User: The target is tRNA-intron lyase from Phlebotominae.

Target sequence: MSFRRKPGAPKHLTVITLPSGKHTGILKDFLVEIENEDSVKDLQENGCFGTRISRRKAEESHEKEILLVSKEEAFFMQFCLKCLTISNKDGKILSTEDVFDVFRKQKRNFISTFIAYCYLKSKRWIVKSGLKFAGDFLLYKESPQAYHSSYVVSVQDDNPENTDQTSFTGRDLQGFHRVAEASGKDVLILTVRYPKEFNSQDFKFQDNAFRDFSVTESRPMRFTFNPNVI

Starting minibinder: MSELVREVTVEFEFDGETIRAEAPYREDGAPTPGTYQNPDDPNESYFITVSGNLFDVTYRRHQSFDEFMKELLDS

In silico complex, binder last:
Amino acid sequence: MSFRRKPGAPKHLTVITLPSGKHTGILKDFLVEIENEDSVKDLQENGCFGTRISRRKAEESHEKEILLVSKEEAFFMQFCLKCLTISNKDGKILSTEDVFDVFRKQKRNFISTFIAYCYLKSKRWIVKSGLKFAGDFLLYKESPQAYHSSYVVSVQDDNPENTDQTSFTGRDLQGFHRVAEASGKDVLILTVRYPKEFNSQDFKFQDNAFRDFSVTESRPMRFTFNPNVI
Amino acid sequence: MSELVREVTVEFEFDGETIRAEAPYREDGAPTPGTYQNPDDPNESYFITVSGNLFDVTYRRHQSFDEFMKELLDS
Repeated sequence: MSFRRKPGAPKHLTVITLPSGKHTGILKDFLVEIENEDSVKDLQENGCFGTRISRRKAEESHEKEILLVSKEEAFFMQFCLKCLTISNKDGKILSTEDVFDVFRKQKRNFISTFIAYCYLKSKRWIVKSGLKFAGDFLLYKESPQAYHSSYVVSVQDDNPENTDQTSFTGRDLQGFHRVAEASGKDVLILTVRYPKEFNSQDFKFQDNAFRDFSVTESRPMRFTFNPNVI
Repeated sequence: MSELVREVTVEFEFDGETIRAEAPYREDGAPTPGTYQNPDDPNESYFITVSGNLFDVTYRRHQSFDEFMKELLDS
């Protein structure tokens, strides 16, 4: 059985504008902070990375804007785009191995959410936290400030090490789907498949660490057909 | 056992595009349930199920990490 896309609409790949410069950030507790104004502008204009906040230091007459960057965003920029250098509070530059190890300790499912994040960026999505809707991510086609999110994303693991069935069950899927529909958002499920021989105790980060991982995207939709329409 | 099945067009909106699936016709006018693979992209498929006058379409895409990272970094 097969399908065809409707003829006549050219398929234009929307090229995600990538950051043009090299940037630095400081790992503070659980997030990466970027203070350089040119960096904040470049990262916001070229992929909508991070969240701007205003911070006023004691004894200063004006506020400064900083960019708060999530774990997935920070590691994507450091490891995949190679446009971000991350330091700790003491000024020590952290390697990709160092950053991965910290993030994995702080977030149990970081491997899965990072791989899912990379997949979504490869599809030209603007990707934000989905926590407000009990999901992992929210997806936007353009700026989140100007448009409503299109999808709530749930990330699931297909991990042979996990025997307790941590993937979405039929009941959990129905509940997640109902919450998204009540908010006027569609659902997108990403299943991250781990290698068959995966062992979390033996897993070490290196440049090809994710080679044997894959992602299955699923978007359930419901329609009504009219059998009398000719 | 080889019967001519009249095809029916199933149209639905997906990411601002109209997708057309040519599905075998059933007596009640519903599309035949099953997996409808994109012949031009083996990584893409639609799964159709039917219950009464409702039908569910599940879009599916599967890619390795290297495949989708190459798409991102090469484009």

Expert: All structures and binding outcomes here are computational predictions, and none has been measured.

User: The first trial makes the binder edits Y46F, L54K and F68L. What happens?

Expert: They are predicted to be harmless, so the starting design remains the template, the best so far. On the binder's strands, F46 keeps tyrosine's contact with target F3 and adds M1, while K54 only brushes target R222 and T224, where leucine packs. In the helix, the smaller L68 still meets target C118, Y119 and S122 but loses V215.

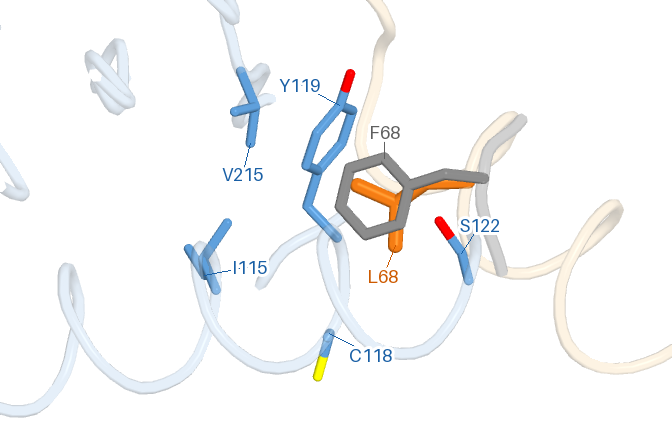
F68L near target C118, Y119, S122 and V215, with the old side chain gray, the new one orange and target residues blue. Only one of the repeated predictions is pictured each time, with dashes for its possible hydrogen bonds; the text counts only contacts that most of the models share.

User: What about G29I in a loop, with F65I and M69R in the helix?

Expert: That is a large predicted loss. I29, like glycine, hardly reaches target F225. I65 keeps target I115 and F210 but loses C118, and R69 leaves target C80 and C118 altogether. A smaller side chain and a new charge probably both suit this hydrophobic patch poorly.

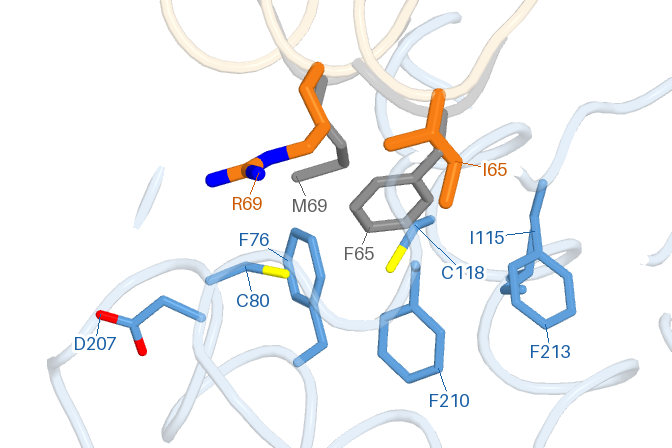
F65I and M69R with target C80, I115, C118, D207 and F210.

User: And F12L, L54Y and D66L?

Expert: The prediction is essentially unchanged, and the template stays. L12, on the first strand, gives up packing against target F223. Y54 lies on target R222 and T224 as leucine does, and L66 preserves the helix's contact with target R211.

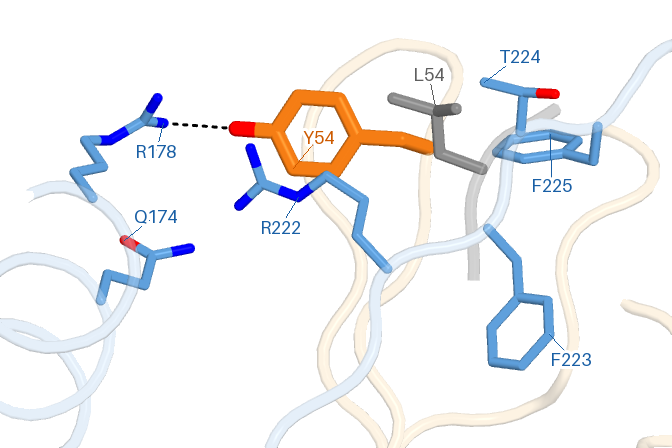
L54Y beside target R222 and T224.

User: How do L54E and H62K fare, both on the fifth strand?

Expert: They come out level in the prediction and are not kept. E54 gains a salt bridge to target R222. K62 loses histidine's hydrogen bonds to target S214 and T216 and brings a positive charge near target R193, so the effects may cancel.

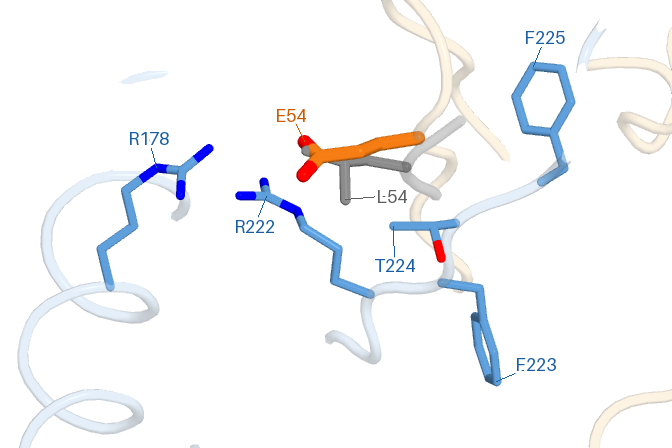
L54E near target R222 and T224, with the old binder laid onto the new pose.

User: What do the strand edits G34I, T58F and R60K do?

Expert: The variant comes out far behind in the prediction, with no reliable placement on the target. The original residues make only glancing contact, G34 with target M1 and the others along target T216 to P220, so the contacts do not explain the loss.

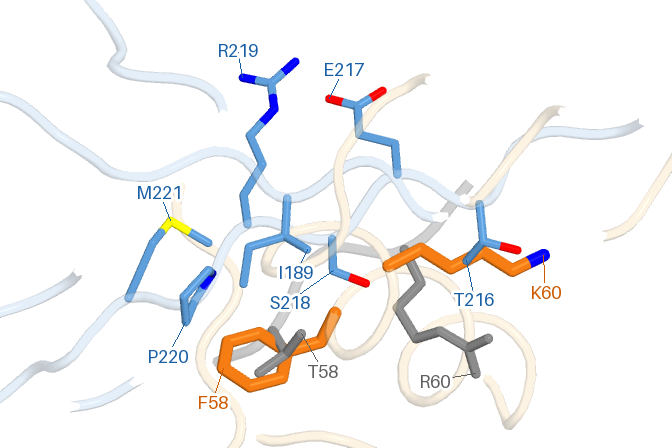
T58F and R60K along target T216 to M221, with the variant laid onto the earlier design's pose.

User: Suppose G29K is paired with Y46L?

Expert: The pair is predicted to be harmless, leaving the template as it is. K29 just skims target F225 and P227. L46 still packs against target F3, suggesting that this contact does not require a ring.

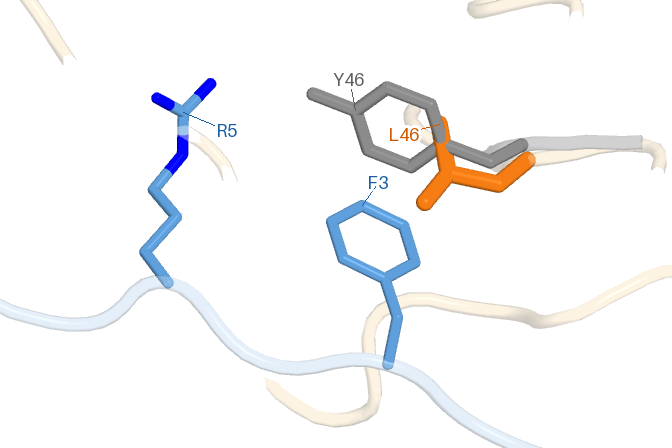
Y46L beside target F3 and R5.

User: What about L54T and Q63E, on the fifth strand?

Expert: They give a predicted gain, and both enter the template. E63 turns glutamine's hydrogen bond with target K123 into a salt bridge, packs against target Y119 and keeps the backbone bond to V215. T54 has less contact than leucine, so the charge pairing is the likelier cause, though neither edit is tested alone.

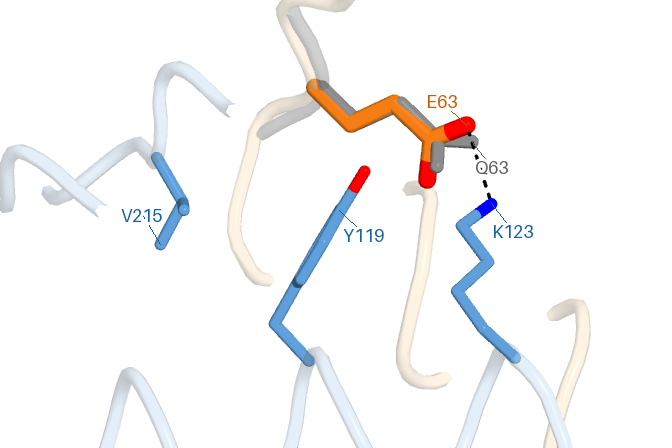
Q63E with target Y119, K123 and V215.

User: What follows from E63Y and M69F?

Expert: This variant is predicted to bind worse, so neither is kept. Y63 rests against target Y119 and K123 but cannot form the salt bridge. F69 keeps target C80 and loses C118, perhaps because a rigid ring adapts less readily than methionine.

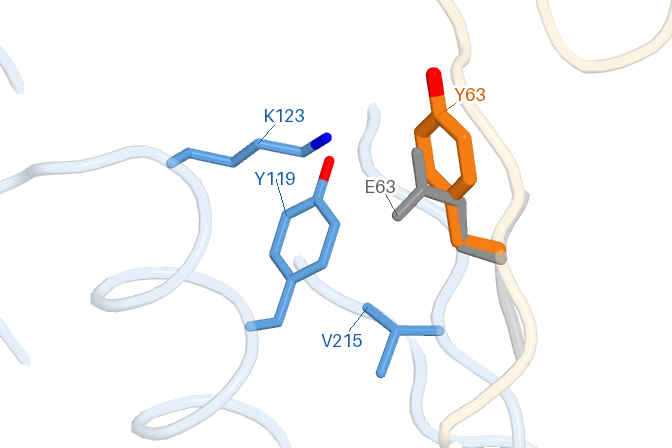
E63Y with target Y119, K123 and V215.

User: And F55L on the fifth strand, with F65W in the helix?

Expert: Together they are predicted to be helpful, and both are carried forward. L55 loses target T224 but retains its packing on F223 and F225. W65 adds target F79 and R211 to the contacts with I115, C118 and F210, plausibly filling that pocket better. Elsewhere, binder R6 and Y25 now reach target P227.

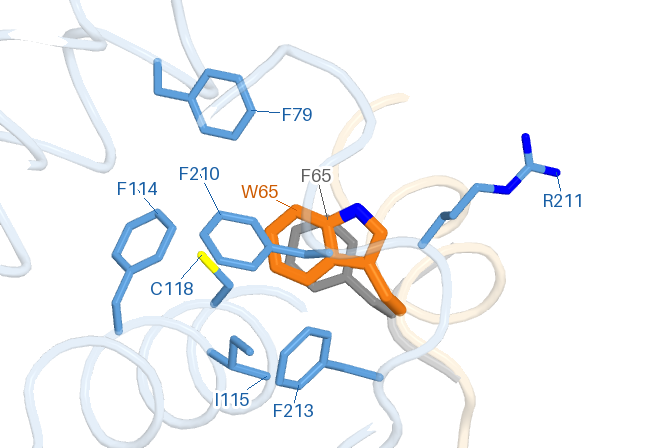
F65W among target F79, I115, C118, F210 and R211.

User: How about V50T, W65F and S75N?

Expert: The result is a predicted loss, and the template stands. The more polar T50, on the fourth strand, slips off target F225. F65 gives up target F79 and R211, and N75, at the binder's end, loses serine's hydrogen bond to target R124. Any of these could contribute.

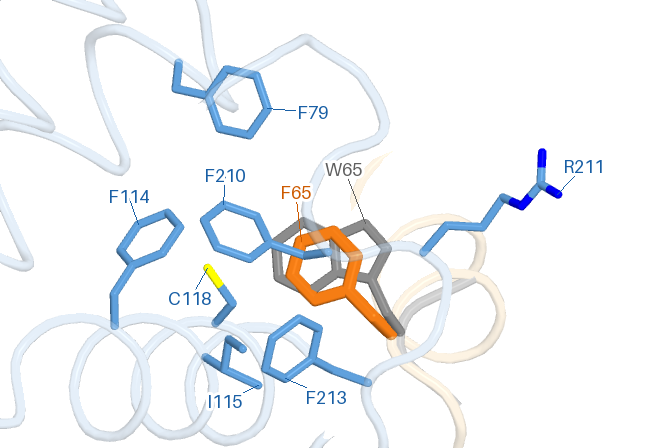
W65F among target F79, I115, C118, F210 and R211.

User: What happens with N53Y, in a loop, and M69W?

Expert: They come out behind in the prediction and are dropped. Y53 adds packing on target F225 and P227, but binder R6 and Y25 lose their hold on P227. W69 reaches target F79 and C80 while losing C118, as arginine and phenylalanine also do at this position.

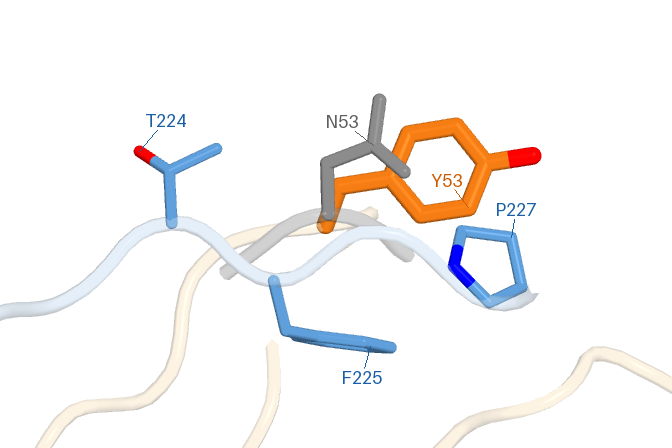
N53Y near target T224, F225 and P227.

User: And D15E, in a loop, with Y46F and R60I?

Expert: This design is predicted to bind better and becomes the template. E15 keeps the salt bridge to target R219 but loses the one to K141, F46 stays on target F3, and I60 loosens the contact with target T216. These changes do not explain the gain, although new contacts elsewhere, such as binder Y25 on target F225, may help.

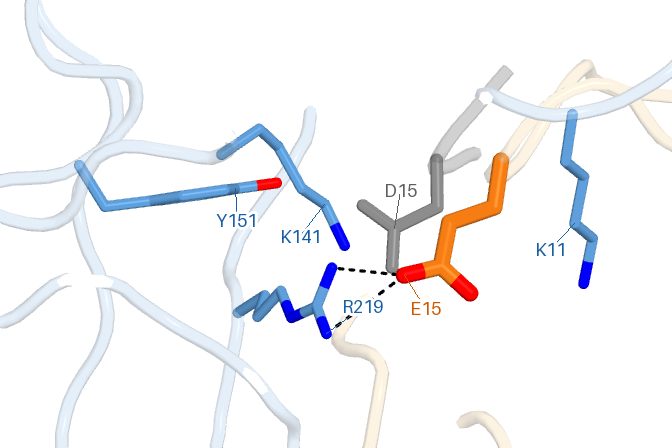
D15E near target K141 and R219.

User: What do the loop edit N38Y and the helix edit W65I do?

Expert: They are predicted to be harmful and are set aside. Y38 has less contact with target F3 than asparagine does. I65 keeps its backbone bond to target F213 and packs on F210, but loses I115, C118 and R211, again suggesting that this pocket prefers a large ring.

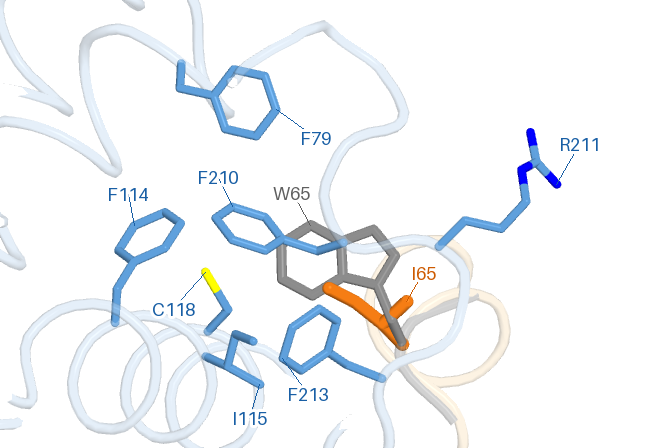
W65I among target I115, C118, F210, R211 and F213.

User: What about R6M on the first strand and D56Y on the fifth?

Expert: A predicted loss follows, so the template holds. M6 cannot make arginine's hydrogen bonds to target N228 and the backbone of P227. Y56 replaces a salt bridge to target R222 with packing. Both remove polar links, and their shares cannot be separated.

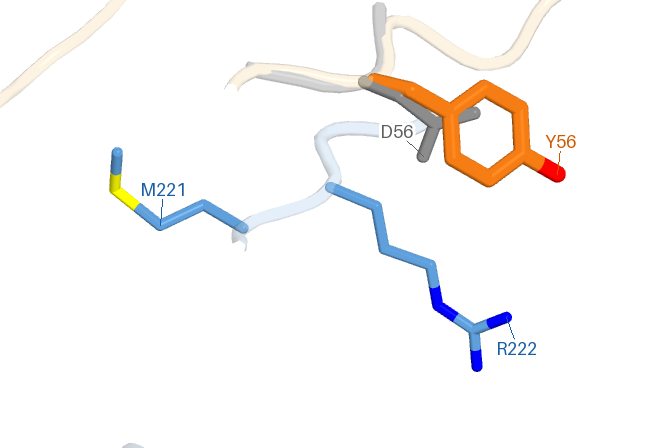
D56Y beside target M221 and R222.

User: How do Y36E and F46H fare, on neighboring strands?

Expert: The pair comes out behind in the prediction and is not adopted. E36 forms a salt bridge with target R5 but loses M1 and S2, while H46 trades packing on target F3 for a hydrogen bond to R5. Binder E17 loses its bridge to R5, and binder T18 and R20 lose backbone bonds, so the new polar contacts may unsettle this target segment.

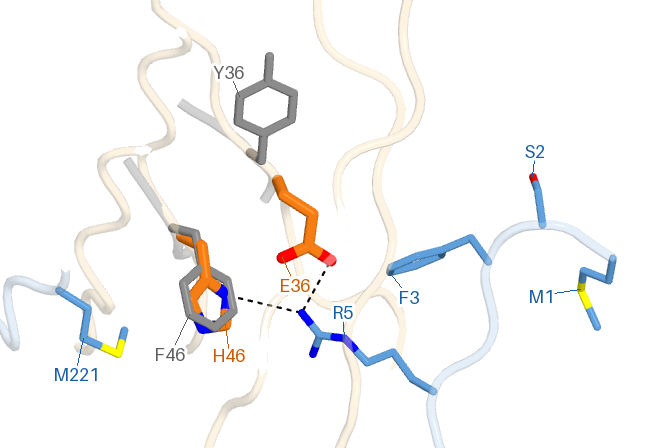
Y36E and F46H with target M1, S2, F3 and R5.

User: And Y36F with D56T?

Expert: The variant is predicted to bind worse, and the template is retained. F36 keeps target M1 and F3 but loses S2. T56, like tyrosine before it, forfeits the salt bridge to target R222, which points to a role for that charge without isolating it.

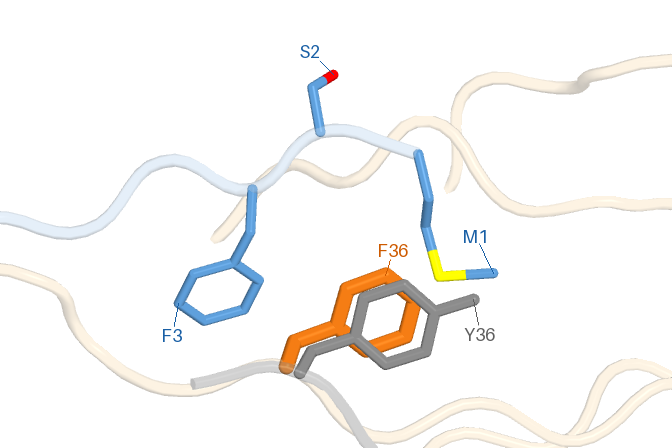
Y36F beside target M1, S2 and F3.

User: Which design is best overall, and what does this target want from a binder?

Expert: The best carries D15E, Y46F, L54T, F55L, R60I, Q63E and F65W. It is predicted to bind far better than the start, with a confidently modelled interface.

Final minibinder: MSELVREVTVEFEFEGETIRAEAPYREDGAPTPGTYQNPDDPNESFFITVSGNTLDVTYIRHESWDEFMKELLDS

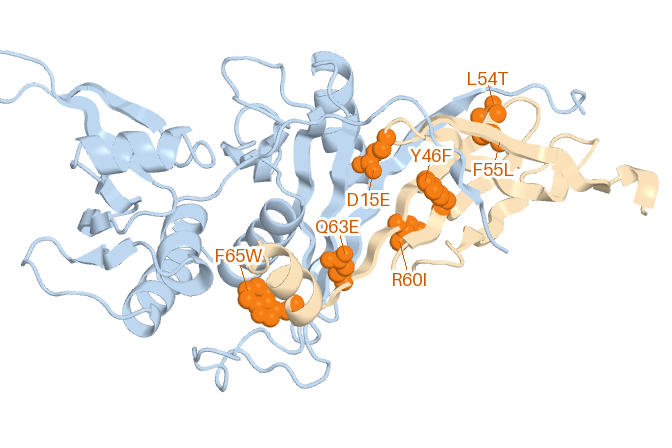
The final complex, with the target pale blue, the binder pale orange and side chains that differ from the start as orange spheres.

The predictions favor a binder that pairs its backbone with target V215 to F225, through positions 53 to 63, and with the target's N-terminus, through 18, 20 and 37. Its helix covers a hydrophobic patch around target C118, where the preferred residues are tryptophan at 65 and flexible methionine at 69, alongside F68 and L72.

Acidic side chains at binder positions 15, 56 and 63 suit target R219, R222 and K123, while binder R6 supplies hydrogen bonds near target P227. Binder Y36 and a hydrophobic residue at 46 cover target F3, and binder V50 and L55 cover target F225. Position 54 tolerates varied chemistry.

Because the edits come in groups, these preferences are inferences. The predictions argue against shrinking 65, placing a charge or ring at 69, removing the acids at 56 and 63, and swapping the packing around target F3 for polar contacts.